Refining a minibinder against a phage tail terminator protein

A phenylalanine on a strand of the target, a Clostridium phage tail terminator family protein, offers its aromatic ring to a cluster of binder side chains. Around it lie a leucine, a pair of arginines and a polar turn rich in asparagine. The binder is a helical minibinder of 69 residues. All structures and binding effects described here are computed, and none has been checked by experiment.

Target sequence: MVAYNDIRNAFKTIITENYNGIPIYDESIQQGFKAPAFFMQLIPINGERENKNSKSRLMMMDVQYFPKDNSTDDAFDVVDGLENLFRDSIDVNGRSLKLEYTQYQTEYDGTGIVLHFNIFINYFELIREEPTGETASEVIVKGV

Starting binder: SPLTRKEIVERASEIIDRMLDVVEKLVKDEEKRKDYLKLIELIAKNKEQFNEEDLEDMEEILEDMIEDN

At the start, binder Leu42, Ile43 and Asn46 on helix 2, with Phe50 in the following loop, surround target Phe124. That loop also meets target Asn93 to Arg95, while acidic residues on helix 3 pair with target Arg95 and Arg128. Each step mutates the current lead and is compared with it.

The first step, L39D on helix 2, is predicted to strengthen binding. Leucine merely rested against target Asn53. Aspartate hydrogen bonds to target Asn51, Ser54 and the backbone of Asn53, and binder Asp35 also gains hydrogen bonds to target Asn51. The turn offers hydrogen bond donors, which probably suit a short carboxylate better than a hydrocarbon. This design becomes the current lead.

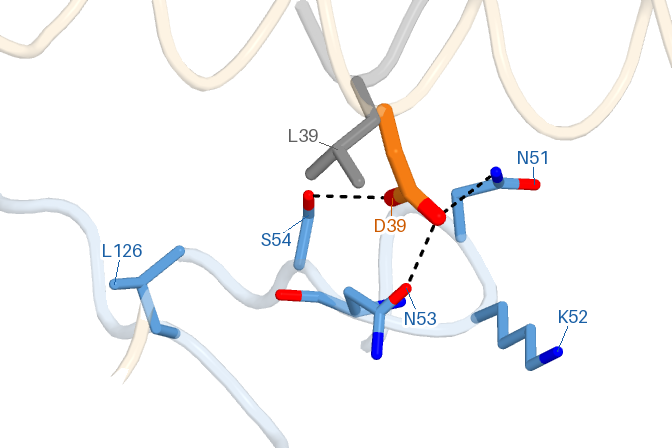
L39D beside target Asn51 to Ser54, with the old side chain gray, the new one orange and target residues blue. Each close-up shows one of several predicted models, with close polar atoms joined by dashes; the text goes by what most predictions agree on, which may be fewer bonds.

Combining D39L with N46Q, also on helix 2, gives a large predicted loss. The model cannot place this binder reliably, so its contacts are unknown. Leucine cannot make the aspartate's hydrogen bonds, and glutamine lengthens a side chain that lay against target Phe124. Neither mutation is kept.

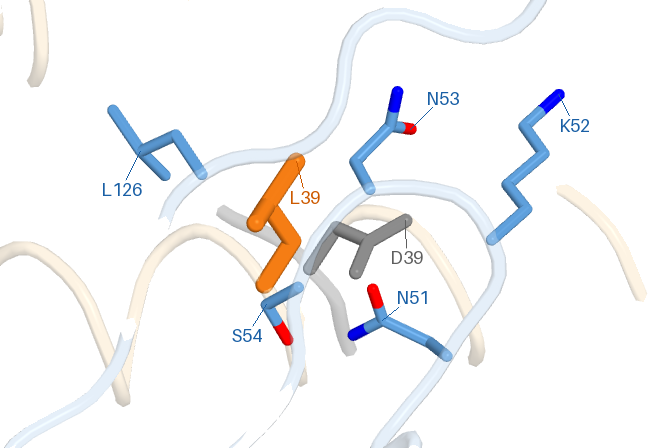
D39L beside target Asn51 to Ser54 and Leu126.

The calculation strongly disfavors D39N with D54S, and the binding geometry is uncertain. Each removes a negative charge, one at the target's polar turn and the other on helix 3, where binder Asp54 formed a salt bridge with target Arg95. Either could account for the result, and the lead is unchanged.

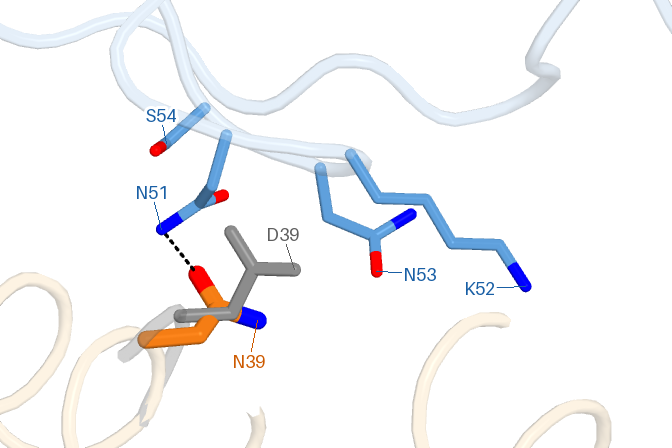
D39N beside target Asn51 to Ser54.

Y36R with D39L, both on helix 2, is predicted to weaken binding. Tyr36 only grazed target Lys52, and arginine finds no stable partner. Leu39 touches target Asn51 and Asn53, but the hydrogen bonds from binder positions 35 and 39 disappear. A new salt bridge from binder Asp57 to target Arg128 apparently cannot compensate, so the pair is dropped.

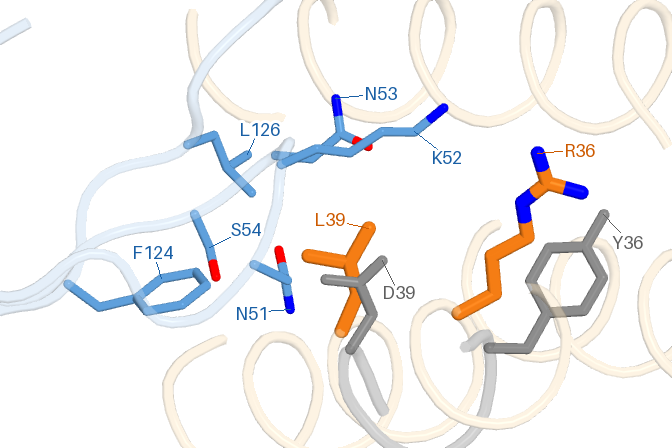
D39L and Y36R, with target Asn51 to Ser54, Phe124 and Leu126.

A large predicted loss follows Q49L with N51D, and no dependable model of the complex emerges. At the end of helix 2, binder Gln49 hydrogen bonded to target Arg95 and the Phe124 backbone, which a leucine side chain cannot do. Binder Asn51 bonded to the backbone of target Asn93, and aspartate lacks its donor group. Both mutations are discarded.

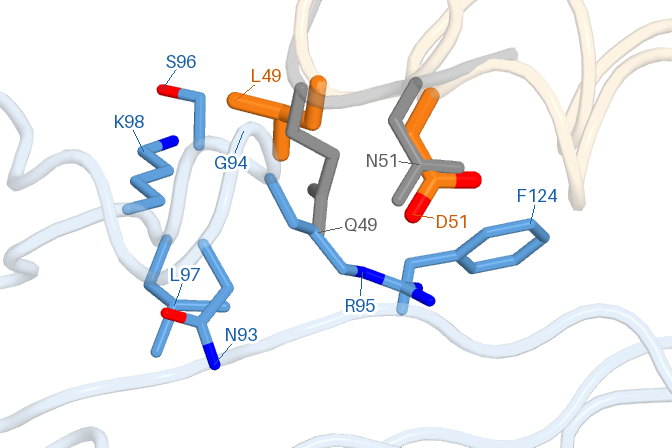
Q49L and N51D, with target Asn93 to Lys98 and Phe124.

N46Y with E60S is disfavored by the calculation and set aside. Tyrosine lies against target Phe124, as asparagine did. On helix 3, serine still touches target Arg128 but gives up the salt bridge made by Glu60. That lost charge pairing is a plausible cause, although the larger ring could also contribute.

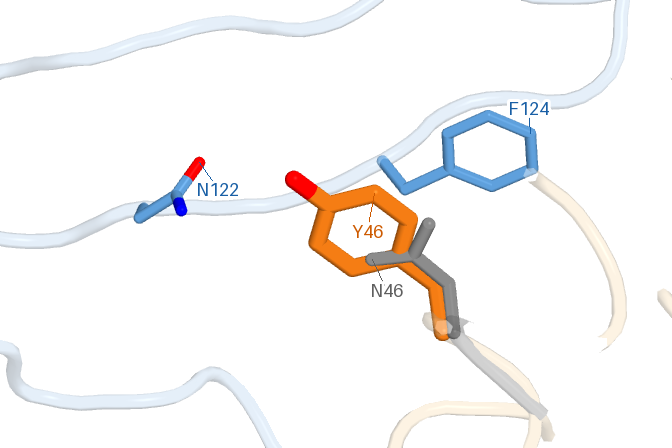
N46Y beside target Asn122 and Phe124.

D39F with E53K is predicted to weaken binding greatly. Phenylalanine spreads over target Asn51, Asn53, Ser54 and Leu126, but the hydrogen bonds of binder positions 35 and 39 are lost. On helix 3, binder Glu53 only brushed target Met1, and lysine makes no lasting contact. Hydrophobic bulk seems a poor substitute for polar bonds at the turn, and the lead stays.

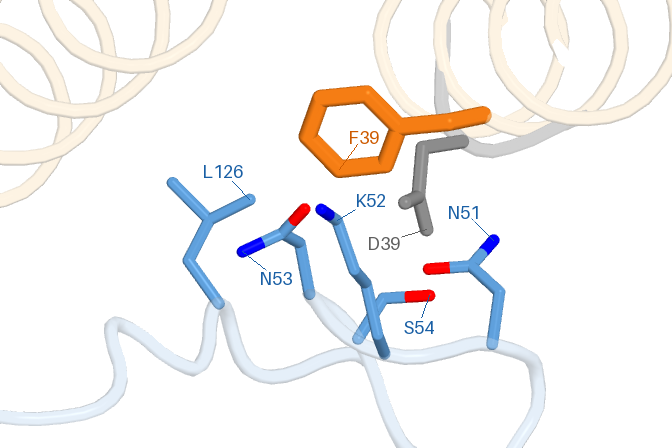
D39F beside target Asn51 to Ser54 and Leu126.

D35E with Q49S, both on helix 2, yields a predicted gain. Glu35 keeps a backbone hydrogen bond to target Asn51 and trades the side-chain bond for packing against target Lys52. Ser49 gives up glutamine's contacts with target Phe124, but retains backbone pairing with target Ser96 and bonds to target Arg95 through both side chain and backbone. A small hydroxyl may fit this strand well, though the credit cannot be divided. Both mutations enter the current lead.

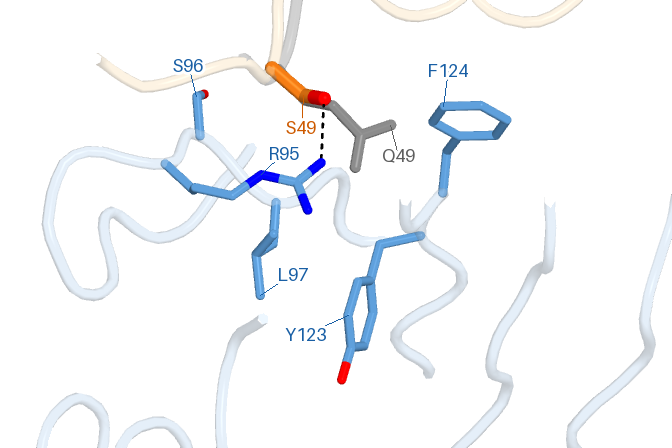
Q49S beside target Arg95, Ser96 and Phe124.

On its own, E53K leaves predicted binding essentially unchanged and is not adopted. Binder position 53 loses only its glancing contact with target Met1. Tolerance of this charge reversal suggests that D39F caused the earlier loss when the two were paired.

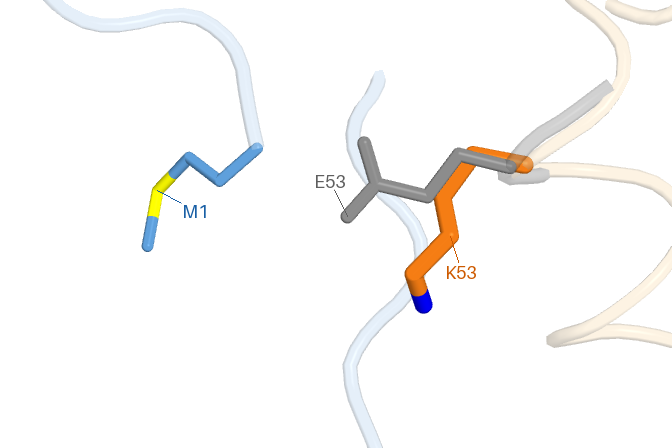
E53K near target Met1.

The calculation favors M65W with D68E, near the end of helix 3. Met65 had no steady partner, whereas tryptophan, whose ring carries a donor group, hydrogen bonds to target Asn53. Asp68 scarcely reached target Lys52, and the longer glutamate forms a salt bridge with it, despite lying near the like charge of target Glu129. Binder Tyr36 now packs against that lysine too. Extra reach toward the turn may explain the gain, and both mutations are carried forward.

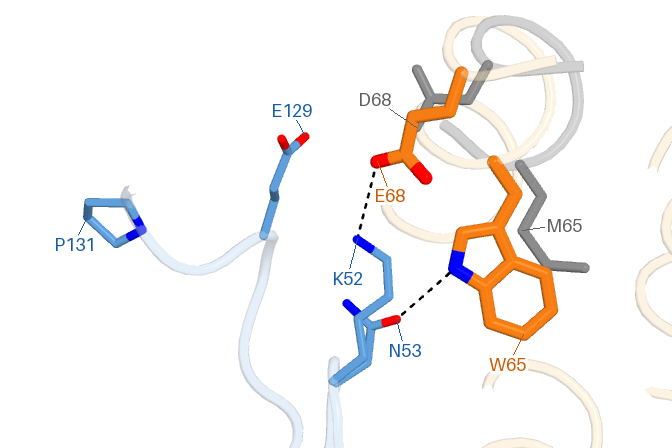
D68E and M65W, with target Lys52, Asn53 and Glu129.

Y36E with S49D brings a predicted loss. Glu36 replaces tyrosine's packing on target Lys52 with a salt bridge. Asp49 keeps the backbone bonds but loses serine's side-chain bond to target Arg95, and binder Lys38 lets go of the target Glu50 backbone. The added charge pair seems not to repay these losses, so the lead holds.

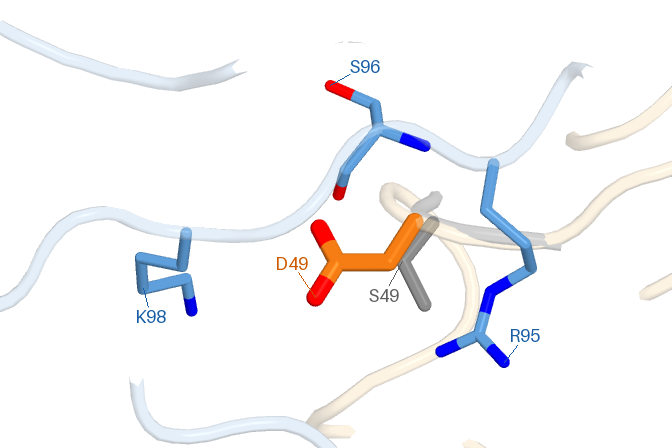
S49D beside target Arg95, Ser96 and Lys98.

D39E alone is predicted to weaken binding and is rejected. Glutamate hydrogen bonds to target Asn53 but loses the bonds to target Asn51 and Ser54, while binder Glu35 and Tyr36 lose their hold on the turn. Because the charge is the same, the likely problem is length: an extra methylene puts the carboxylate out of register.

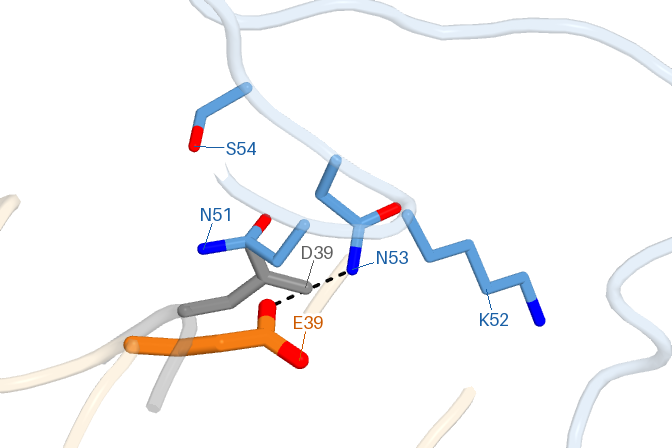
D39E beside target Asn51 to Ser54.

N51D with D64S is strongly disfavored by the calculation. In the binder's loop, Asp51 still touches target Arg95 but loses the hydrogen bond to the target Asn93 backbone and the packing on Gly94. On helix 3, Ser64 gives up aspartate's salt bridge to target Arg128. Both designs carrying N51D fare badly, though each includes another mutation. The lead is retained.

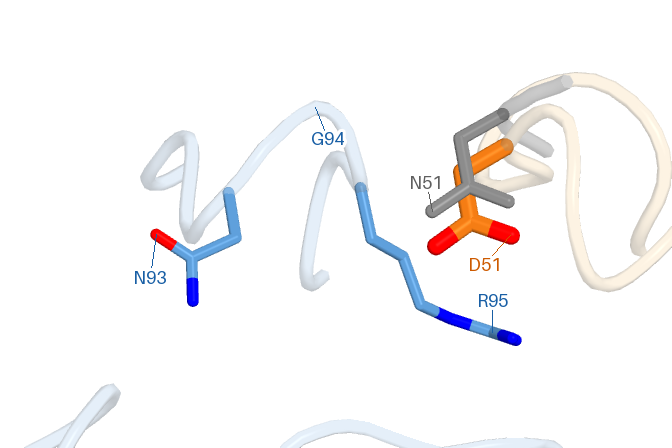
N51D beside target Asn93, Gly94 and Arg95.

For E60P with I61L on helix 3, the result is a predicted loss. Leu61 keeps isoleucine's contacts with target Asn53 and Leu126 and also reaches Arg128, but binder Phe50 slips off that leucine. Proline forfeits the salt bridge to target Arg128 and may distort the helix, since it lacks a backbone amide hydrogen. Neither is kept.

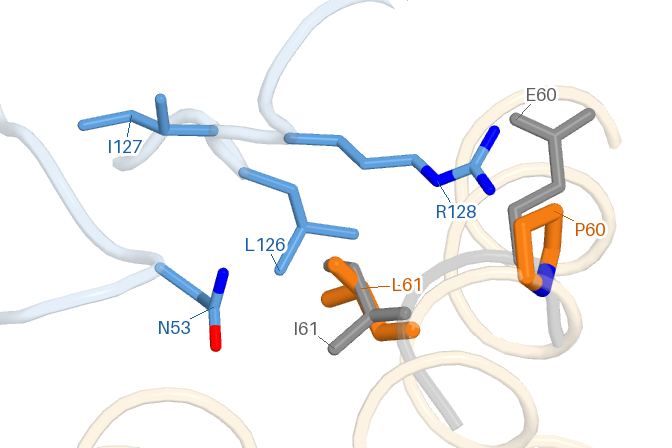
I61L and E60P, with target Asn53, Leu126 and Arg128.

E35Q with F50S is predicted to weaken binding sharply. Gln35 preserves glutamate's contacts with target Asn51 and Lys52. Ser50, however, leaves target Phe124 and Leu126, which the binder's ring had covered, and binder Ser49 loses its side-chain bond to target Arg95. The missing ring is the likelier cause, and the pair is discarded.

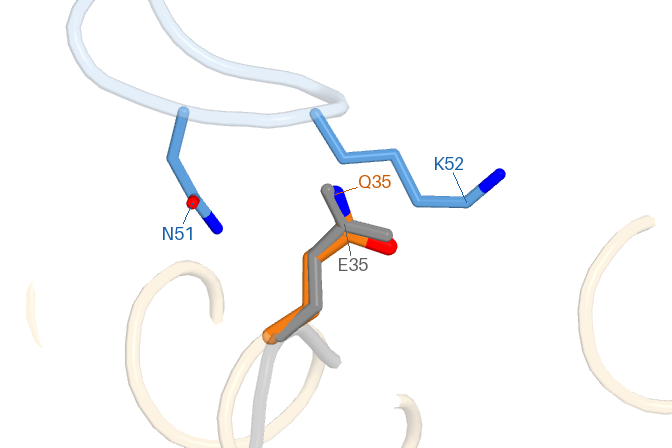
E35Q beside target Asn51 and Lys52.

The calculation also disfavors L42A with I61V, which is dropped. On helix 2, alanine still touches target Phe124 but no longer reaches Ser54, and valine on helix 3 keeps target Asn53 but loses Leu126. Binder Met58 moves against that leucine as Phe50 leaves it. Shrinking both side chains probably loosens the hydrophobic packing.

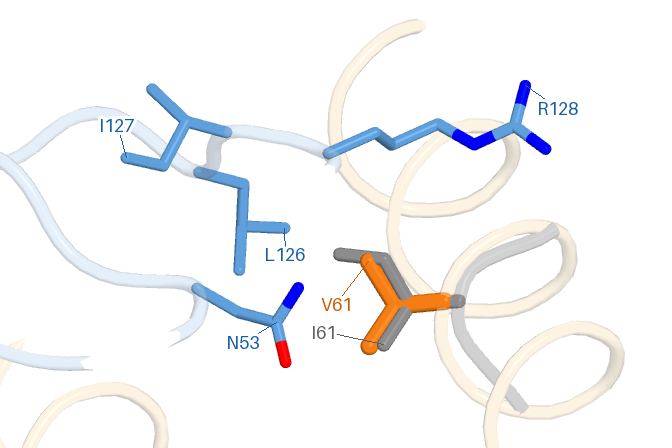
I61V beside target Asn53 and Leu126.

E35M with E53D makes no clear difference to predicted binding, so the lead stands. Methionine keeps the backbone bond to target Asn51 and the packing on target Lys52, suggesting that binder position 35 needs no charge. Binder Asp53 has no steady contact, where glutamate had skimmed target Met1.

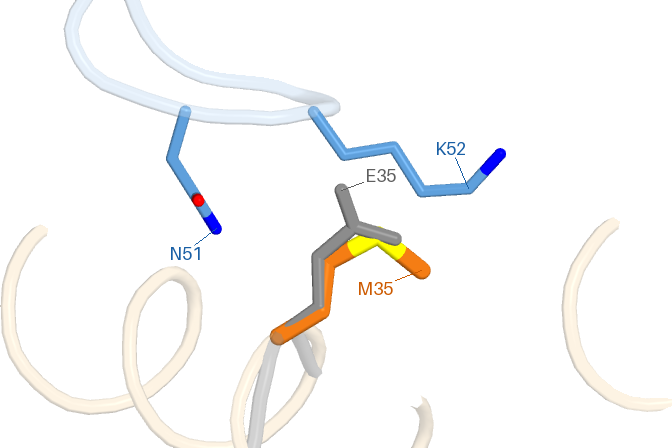
E35M beside target Asn51 and Lys52.

The best design overall carries D35E, L39D, Q49S, M65W and D68E. It shows a large predicted gain over the starting binder, and its interface is modeled with confidence.

Final binder: SPLTRKEIVERASEIIDRMLDVVEKLVKDEEKRKEYLKDIELIAKNKESFNEEDLEDMEEILEDWIEEN

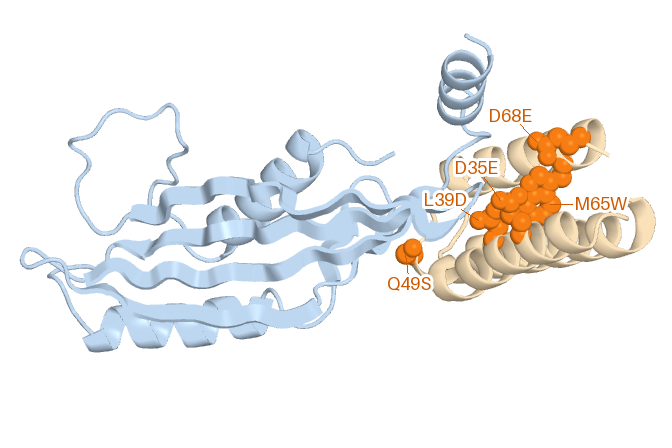
The final complex, with the target pale blue, the binder pale orange and side chains that differ from the start as orange spheres.

For this target, the predictions favor hydrophobic packing flanked by well-placed polar groups. Target Phe124 and Leu126 are best covered by sizable nonpolar side chains at binder positions 42, 43, 50 and 61. At the target's turn from Asn51 to Ser54, the clearest preference is aspartate at binder position 39, supported by the pairing of Trp65 and Glu68. Binder Ser49 and Asn51 supply hydrogen bonds along target Asn93 to Ser96, and acids at binder positions 54, 60 and 64 meet target Arg95 and Arg128. Binder positions 35 and 53 appear more forgiving.

The calculations argue against hydrophobic or longer side chains at binder position 39. With less certainty, because the mutations came in pairs, they also discourage aspartate at binder position 51, proline within helix 3, shrinking the hydrophobic cluster and removing the acids that face the target's arginines.